# Substitutions in a minibinder against an archaeal nucleotidyltransferase domain

The target, an archaeal polymerase beta nucleotidyltransferase domain-containing protein: MTYGREAAVLSLAVGCLKDVFGPRLLAVMLFGSRARGDHRPDSDYDLLMLLEDYEAGPVEDYFTAYRALRPFRDATLKDTTVAVVSLSDLKKHLSSALLLNALFEGIIIYDPKGVLARMKEKLLARLEELGIRRERADWGYTWRVPRTVKVPFSITIDVDERPQRLNRTLVC

The starting binder, 82 residues in three helices: MVKEQFERIRRDFRAFVKAFLRFDIGVNREDQKKKGRKFYRRIMKDFKELLKDITDENDREEAEDMERNFKVLYKSFMKMFR

Predicted complex (target, then binder):
Amino acid sequence: MTYGREAAVLSLAVGCLKDVFGPRLLAVMLFGSRARGDHRPDSDYDLLMLLEDYEAGPVEDYFTAYRALRPFRDATLKDTTVAVVSLSDLKKHLSSALLLNALFEGIIIYDPKGVLARMKEKLLARLEELGIRRERADWGYTWRVPRTVKVPFSITIDVDERPQRLNRTLVC
Amino acid sequence: MVKEQFERIRRDFRAFVKAFLRFDIGVNREDQKKKGRKFYRRIMKDFKELLKDITDENDREEAEDMERNFKVLYKSFMKMFR
Repeated sequence: MTYGREAAVLSLAVGCLKDVFGPRLLAVMLFGSRARGDHRPDSDYDLLMLLEDYEAGPVEDYFTAYRALRPFRDATLKDTTVAVVSLSDLKKHLSSALLLNALFEGIIIYDPKGVLARMKEKLLARLEELGIRRERADWGYTWRVPRTVKVPFSITIDVDERPQRLNRTLVC
Repeated sequence: MVKEQFERIRRDFRAFVKAFLRFDIGVNREDQKKKGRKFYRRIMKDFKELLKDITDENDREEAEDMERNFKVLYKSFMKMFR
């Protein structure tokens, strides 16, 4: 079982990012093939990093995060993608194919305030309400959007509400 | 000068990220892929021009790290639109 080793290396990634971004780091999520479980042994790690706000800007923070993950890349010997997004940009772009795919398939590995978990929950409920579904295609996944649904769509997110501290499932 | 070329790459990169955030579900997949390839070609051209002009080893290491990082990010984004 790879759970213990995978959790250890993902904890390293979270630690590296926390050391640089501190309390502005709201959440970290694994997405892509490793989150779906259809990866090859040599597949990259795909990480989404949620910031309360950008430190130096989206591009600068992206490069900072990539550099901060050098120990993670050394430990795994794999390339790492780090998608860096502010809370504001995430809220504005919830119908984005990139962000929607990541949120839909992603496994939350760090979310101490429960912000990303609440957003994912609200997003999934909204997709069901709108009749929006992700479907398997030959090349990957596609989104079916009913003709009555206008894109971009919006959702109401209450980020001040926090759930009780949850049992760890992947991280730790 | 090299400083101006680094800033141009940051601006192009920012435009790339903003454009991908606006590629909403339900939009024509092939159109999105074409736009992504256009951004890739422009940014890679910017890196090629920058690397030609660099004489400082620290600047070269930074530029090469940025280019490698960008290629990884581009590959990851394009997987979602295969």

The target's site includes a helix bearing V59, Y62, F63, Y66 and R67, the stretch from H93 to N101, and hydrophobic residues around W143. All structures and binding outcomes here come from computation, not measurement. Each trial alters the best binder so far, called the template, and is compared with it.

## Trial 1: F20K and N69W

Binder F20 grazes target S96, while N69 hydrogen-bonds to target Y62 and touches Y62, F63 and Y66. Are F20K and N69W likely to strengthen binding?

No, they are predicted to be neutral, so the template stays. The pose shifts, K20 finds no lasting partner, and W69 meets the same three rings without hydrogen bonds.

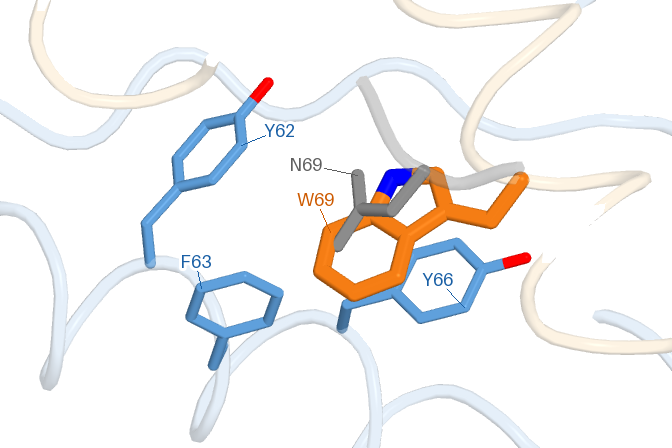
N69W beside target Y62, F63 and Y66, with the old side chain gray, the new one orange and target residues blue. In every panel, a dashed line is a polar contact in that particular model; some don't hold up in repeat predictions, and the text doesn't count them.

## Trial 2: D65E

Binder D65 forms a salt bridge with target R67. How would D65E change the interaction?

It likely wouldn't, by prediction. Glutamate is one carbon longer but keeps the charge and the bridge.

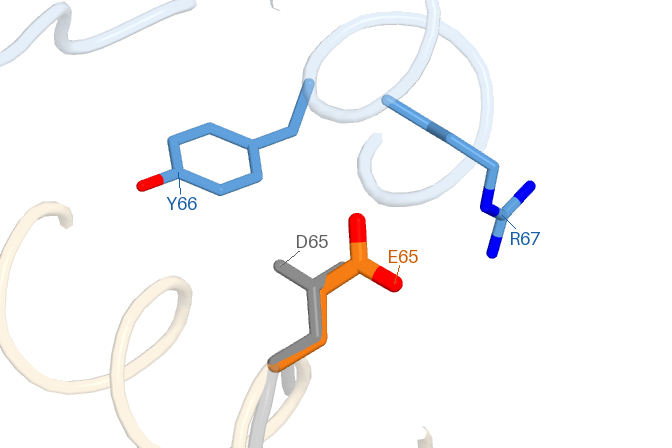
D65E beside target Y66 and R67.

## Trial 3: R29S

R29, in binder helix 2, rests against target W139. Is R29S a gain or a loss for binding?

Seemingly neither, as modelled. Serine loses the contact, which suggests it contributes little.

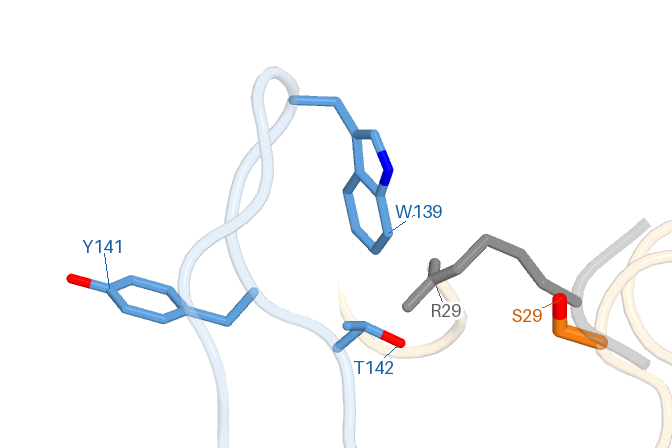
R29S with target W139, Y141 and T142.

## Trial 4: D65K

The template still pairs D65 with target R67. Would D65K hurt the binder's grip?

Yes, predicted binding weakens, and the substitution is dropped. The bridge disappears, plausibly because two positive charges repel. Binder F13, M66 and N69 lose packing on target Y62 or F63, although binder S76 and K79 gain polar contacts.

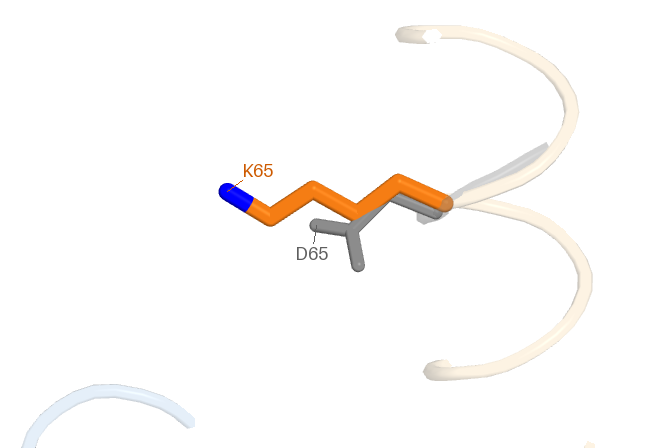
D65K, with the old binder laid onto the new pose.

## Trial 5: Q5N and V17L

Neither Q5 nor V17, in binder helix 1, consistently touches the target. Is binding enhanced by Q5N with V17L?

Yes, predicted binding is greatly enhanced, and both enter the template. N5 stays unengaged, while L17 packs against target P58 and V59. Leucine's longer reach is the likely reason, though neither substitution is tested alone.

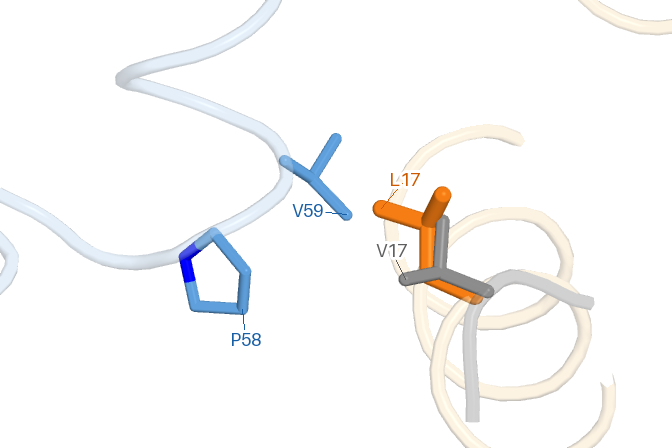
V17L beside target P58 and V59.

## Trial 6: F23Y and D24E

In a binder loop, F23 shares a backbone hydrogen bond with target A97, and D24 hydrogen-bonds to target S95 and touches P152. What do F23Y and D24E do to affinity?

They lower predicted affinity sharply. The variant cannot be placed reliably, so contacts offer no explanation. The loop may have little room for larger side chains.

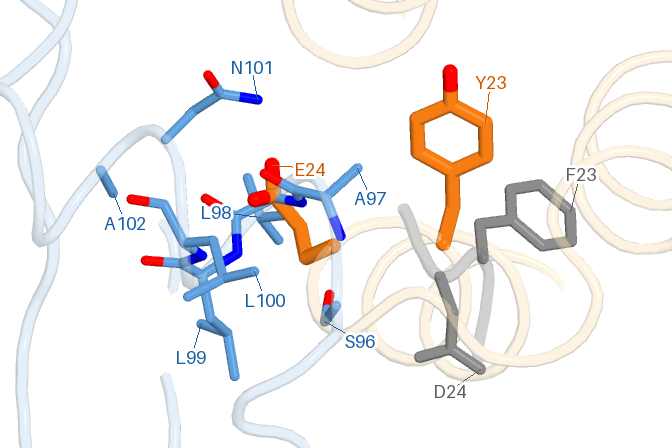
F23Y and D24E laid onto the template's pose, near target S96 through A102.

## Trial 7: I25P and R82Q

Binder I25 bonds backbone to backbone with target S95 and nestles among A97, L100, W143, V145 and F153. The binder's terminal R82 touches target W139. Are I25P and R82Q likely to strengthen binding?

No, they are expected to weaken it greatly. Q82 still touches W139, but P25 loses A97, V145 and the S95 bond. Proline lacks a backbone NH, making it the likelier cause.

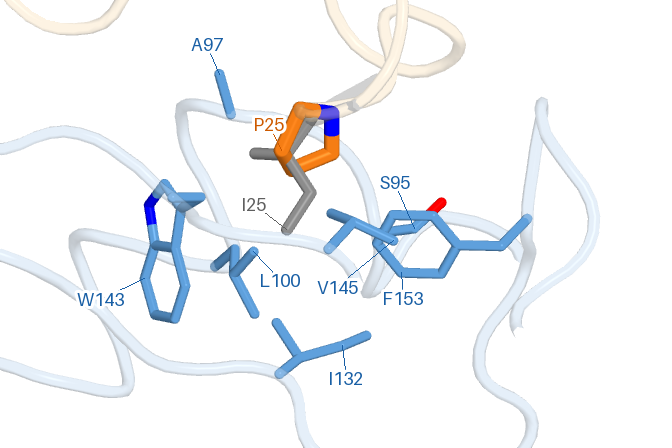
I25P among target S95, A97, L100, W143 and F153.

## Trial 8: D65M and F77K

In binder helix 3, D65 now only brushes target Y66 and R73, while F77 lies against target L98. How would D65M with F77K change the interaction?

It would be much weaker, by prediction. M65 reaches target F63 and K77 still meets L98, but binder S76 loses its hydrogen bond to target D46. A charge beside hydrophobic L98 may be costly, though M65 could share the blame.

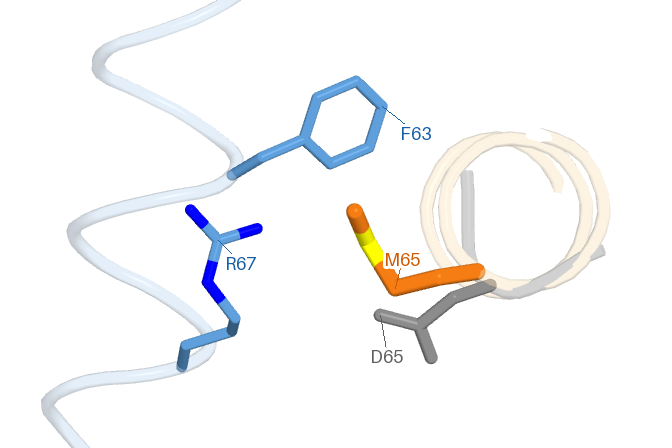
D65M near target F63 and R67, with the old binder laid onto the new pose.

## Trial 9: N69A

Binder N69 touches target Y62 and Y66, hydrogen-bonding to Y62 through both backbone and side chain. Is N69A a gain or a loss?

A predicted gain, and it joins the template. A69 keeps the backbone bond and contacts target Y62, F63 and Y66. This aromatic patch probably suits a methyl group better than a polar amide.

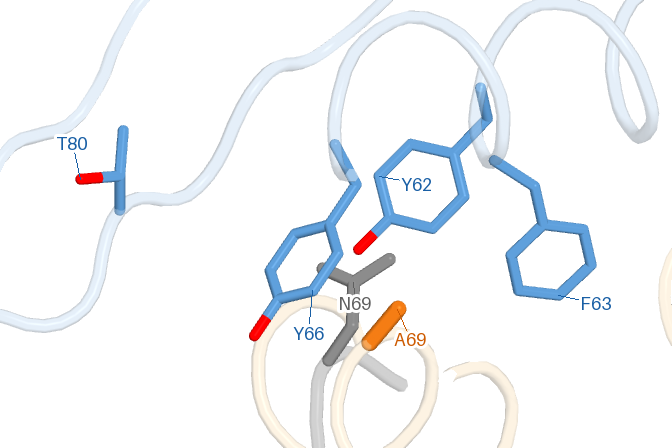
N69A beside target Y62, F63, Y66 and T80.

## Trial 10: L21Y and D65Y

Binder L21 contacts target D89, H93 and L99, with a backbone bond to S96. Binder D65 skims target Y66 and R67. Would L21Y and D65Y hurt the grip?

No, modelled binding holds steady. Y21 trades target D89 for V85 and hydrogen-bonds to the V84 backbone, while Y65 packs against and bonds to target Y66 and R67. The added contacts bring no evident benefit.

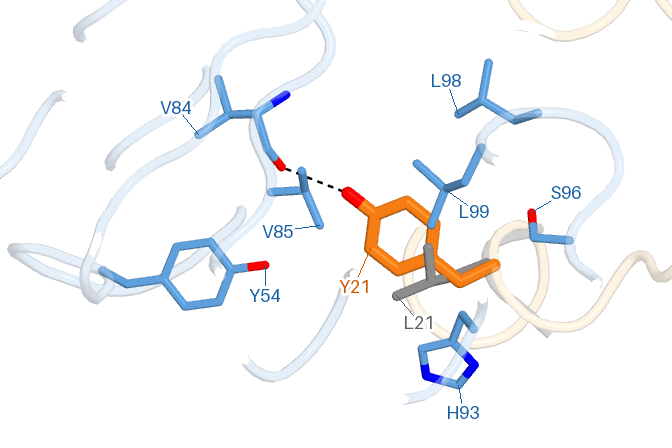
L21Y with target V84, V85, H93, S96 and L99.

## Trial 11: R22F

Binder R22 makes only glancing contact with target H93. Is binding enhanced by R22F?

No, computed binding is essentially unaltered. F22 covers target V85, D89, H93 and L99, but binder L21 gives up the last three, so one residue seems merely to replace its neighbour.

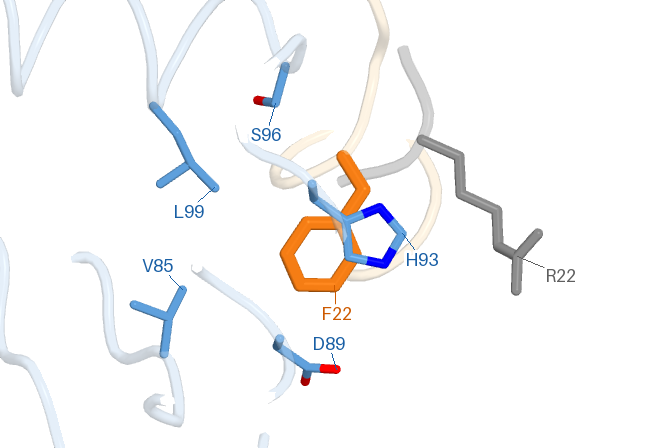
R22F with target V85, D89, H93 and L99.

## Trial 12: A19L and A69N

Binder A19 has no stable target partner, and A69 sits against target Y62, F63 and Y66. What do A19L and A69N do to affinity?

They lower it greatly, by prediction. L19 remains unengaged, and N69 touches the same rings but bonds to Y62 by side chain instead of backbone. The loss agrees with trial 9, though A19L may contribute.

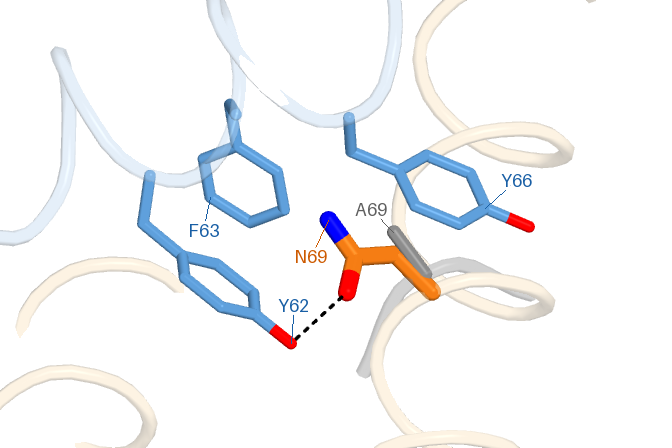
A69N beside target Y62, F63 and Y66.

## Trial 13: F13W and F77I

Binder F13 leans on target V59, Y62 and F63, and binder F77 on target L98. Are F13W and F77I likely to strengthen binding?

No, the predicted effect is neutral. W13 keeps V59 and Y62, and I77 keeps L98. Staying hydrophobic may be enough at both positions.

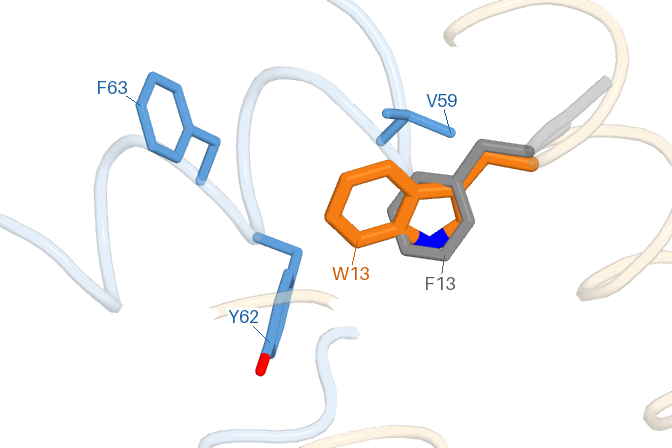
F13W beside target V59, Y62 and F63.

## Trial 14: E62Y

E62, in binder helix 3, makes no persistent target contact. How would E62Y change the interaction?

It likely wouldn't, as modelled. The tyrosine reaches target R67, but gains and losses elsewhere may cancel out.

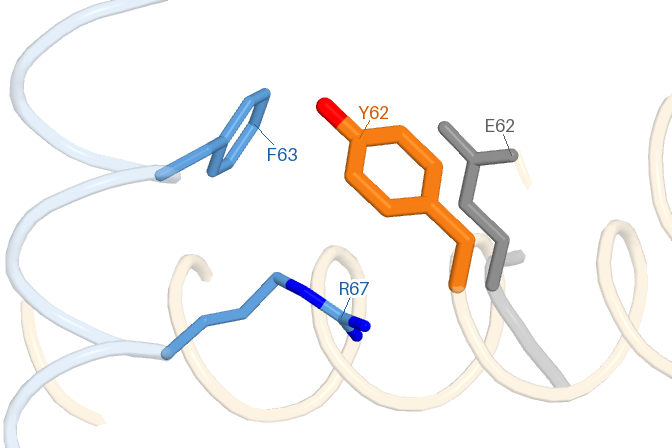
Binder E62Y near target F63 and R67.

## Trial 15: Q32V and D65E

Q32, in binder helix 2, has no regular target contact, and D65 just grazes target Y66 and R67. Is Q32V with D65E a gain or a loss?

A computed gain, and both enter the template. E65 packs against both residues and forms a salt bridge with R67, while binder I25 picks up target I132. V32 stays off the interface. Glutamate's reach may help now that aspartate no longer makes the bridge, but D65E alone is neutral in trial 2, so Q32V may matter too.

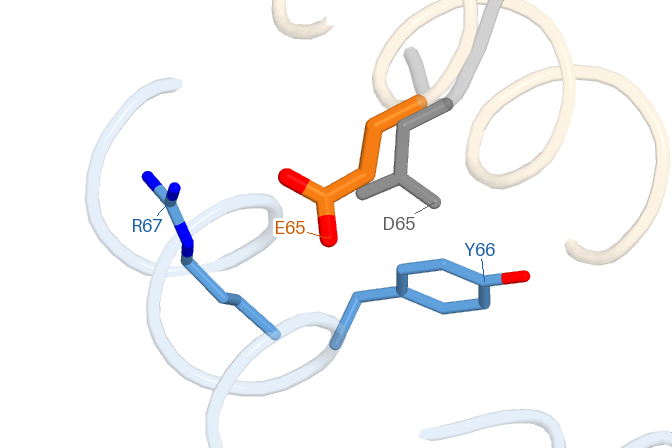
D65E with target Y66 and R67.

## Trial 16: L17K and V72I

Binder L17 touches target P58 and V59, and binder V72 touches target D79 and T81. Would L17K and V72I hurt the grip?

No, binding is expected to hold steady. K17 hydrogen-bonds to the target backbone at P58 and V84, perhaps offsetting its lost packing, and I72 adds target Y66.

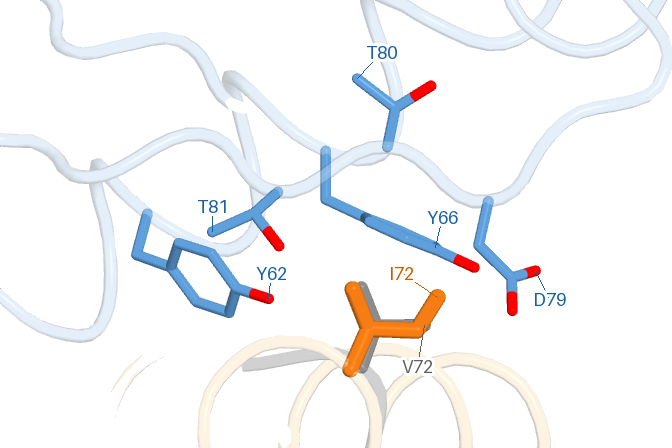
V72I among target Y66, D79 and T81.

## Trial 17: L17M and K75H

The template retains L17 against target P58 and V59, while its K75 brushes target D44 and D79. Is binding enhanced by L17M with K75H?

No, predicted binding is essentially unaltered. Methionine preserves leucine's contacts, and H75 gives up contacts that were already marginal.

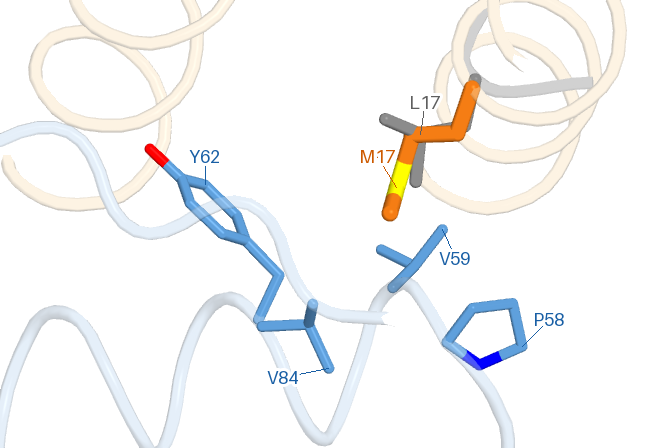
L17M with target P58, V59, Y62 and V84.

## What this target wants from a binder

The best design, from trial 15, carries Q5N, V17L, Q32V, D65E and N69A: MVKENFERIRRDFRAFLKAFLRFDIGVNREDVKKKGRKFYRRIMKDFKELLKDITDENDREEAEEMERAFKVLYKSFMKMFR

It is predicted to bind far better than the starting binder, with a confidently modelled interface.

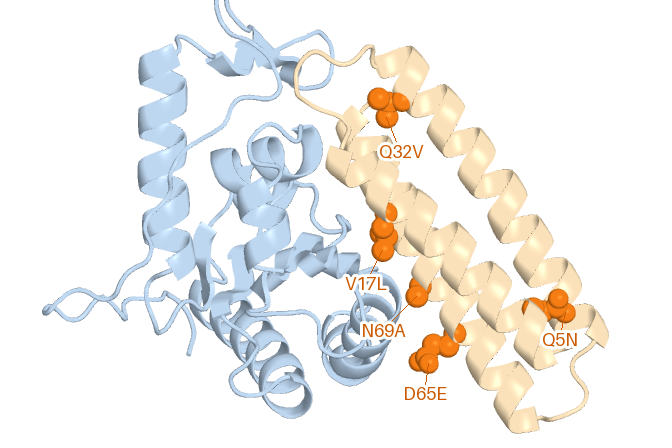
The final complex, with the target pale blue, the binder pale orange and the substituted side chains as orange spheres.

Along the target's P58 to R67 helix, the predictions favor an aromatic residue at binder position 13, a side chain longer than valine at 17, and alanine over asparagine at 69. Glutamate at 65 suits target R67, though tyrosine appears tolerated.

Elsewhere, they favor keeping binder L21 and the F23, D24 and I25 loop, which hydrogen-bond to target S95 through A97 and set I25 in a hydrophobic pocket. Binder position 77 seems best kept hydrophobic against target L98.

The predictions disfavor lysine at 65 and, on the evidence of paired substitutions only, lysine at 77, proline at 25 and F23Y with D24E. New or larger aromatics at binder positions 13, 21, 22 and 62 bring no predicted gain, even where they add contacts.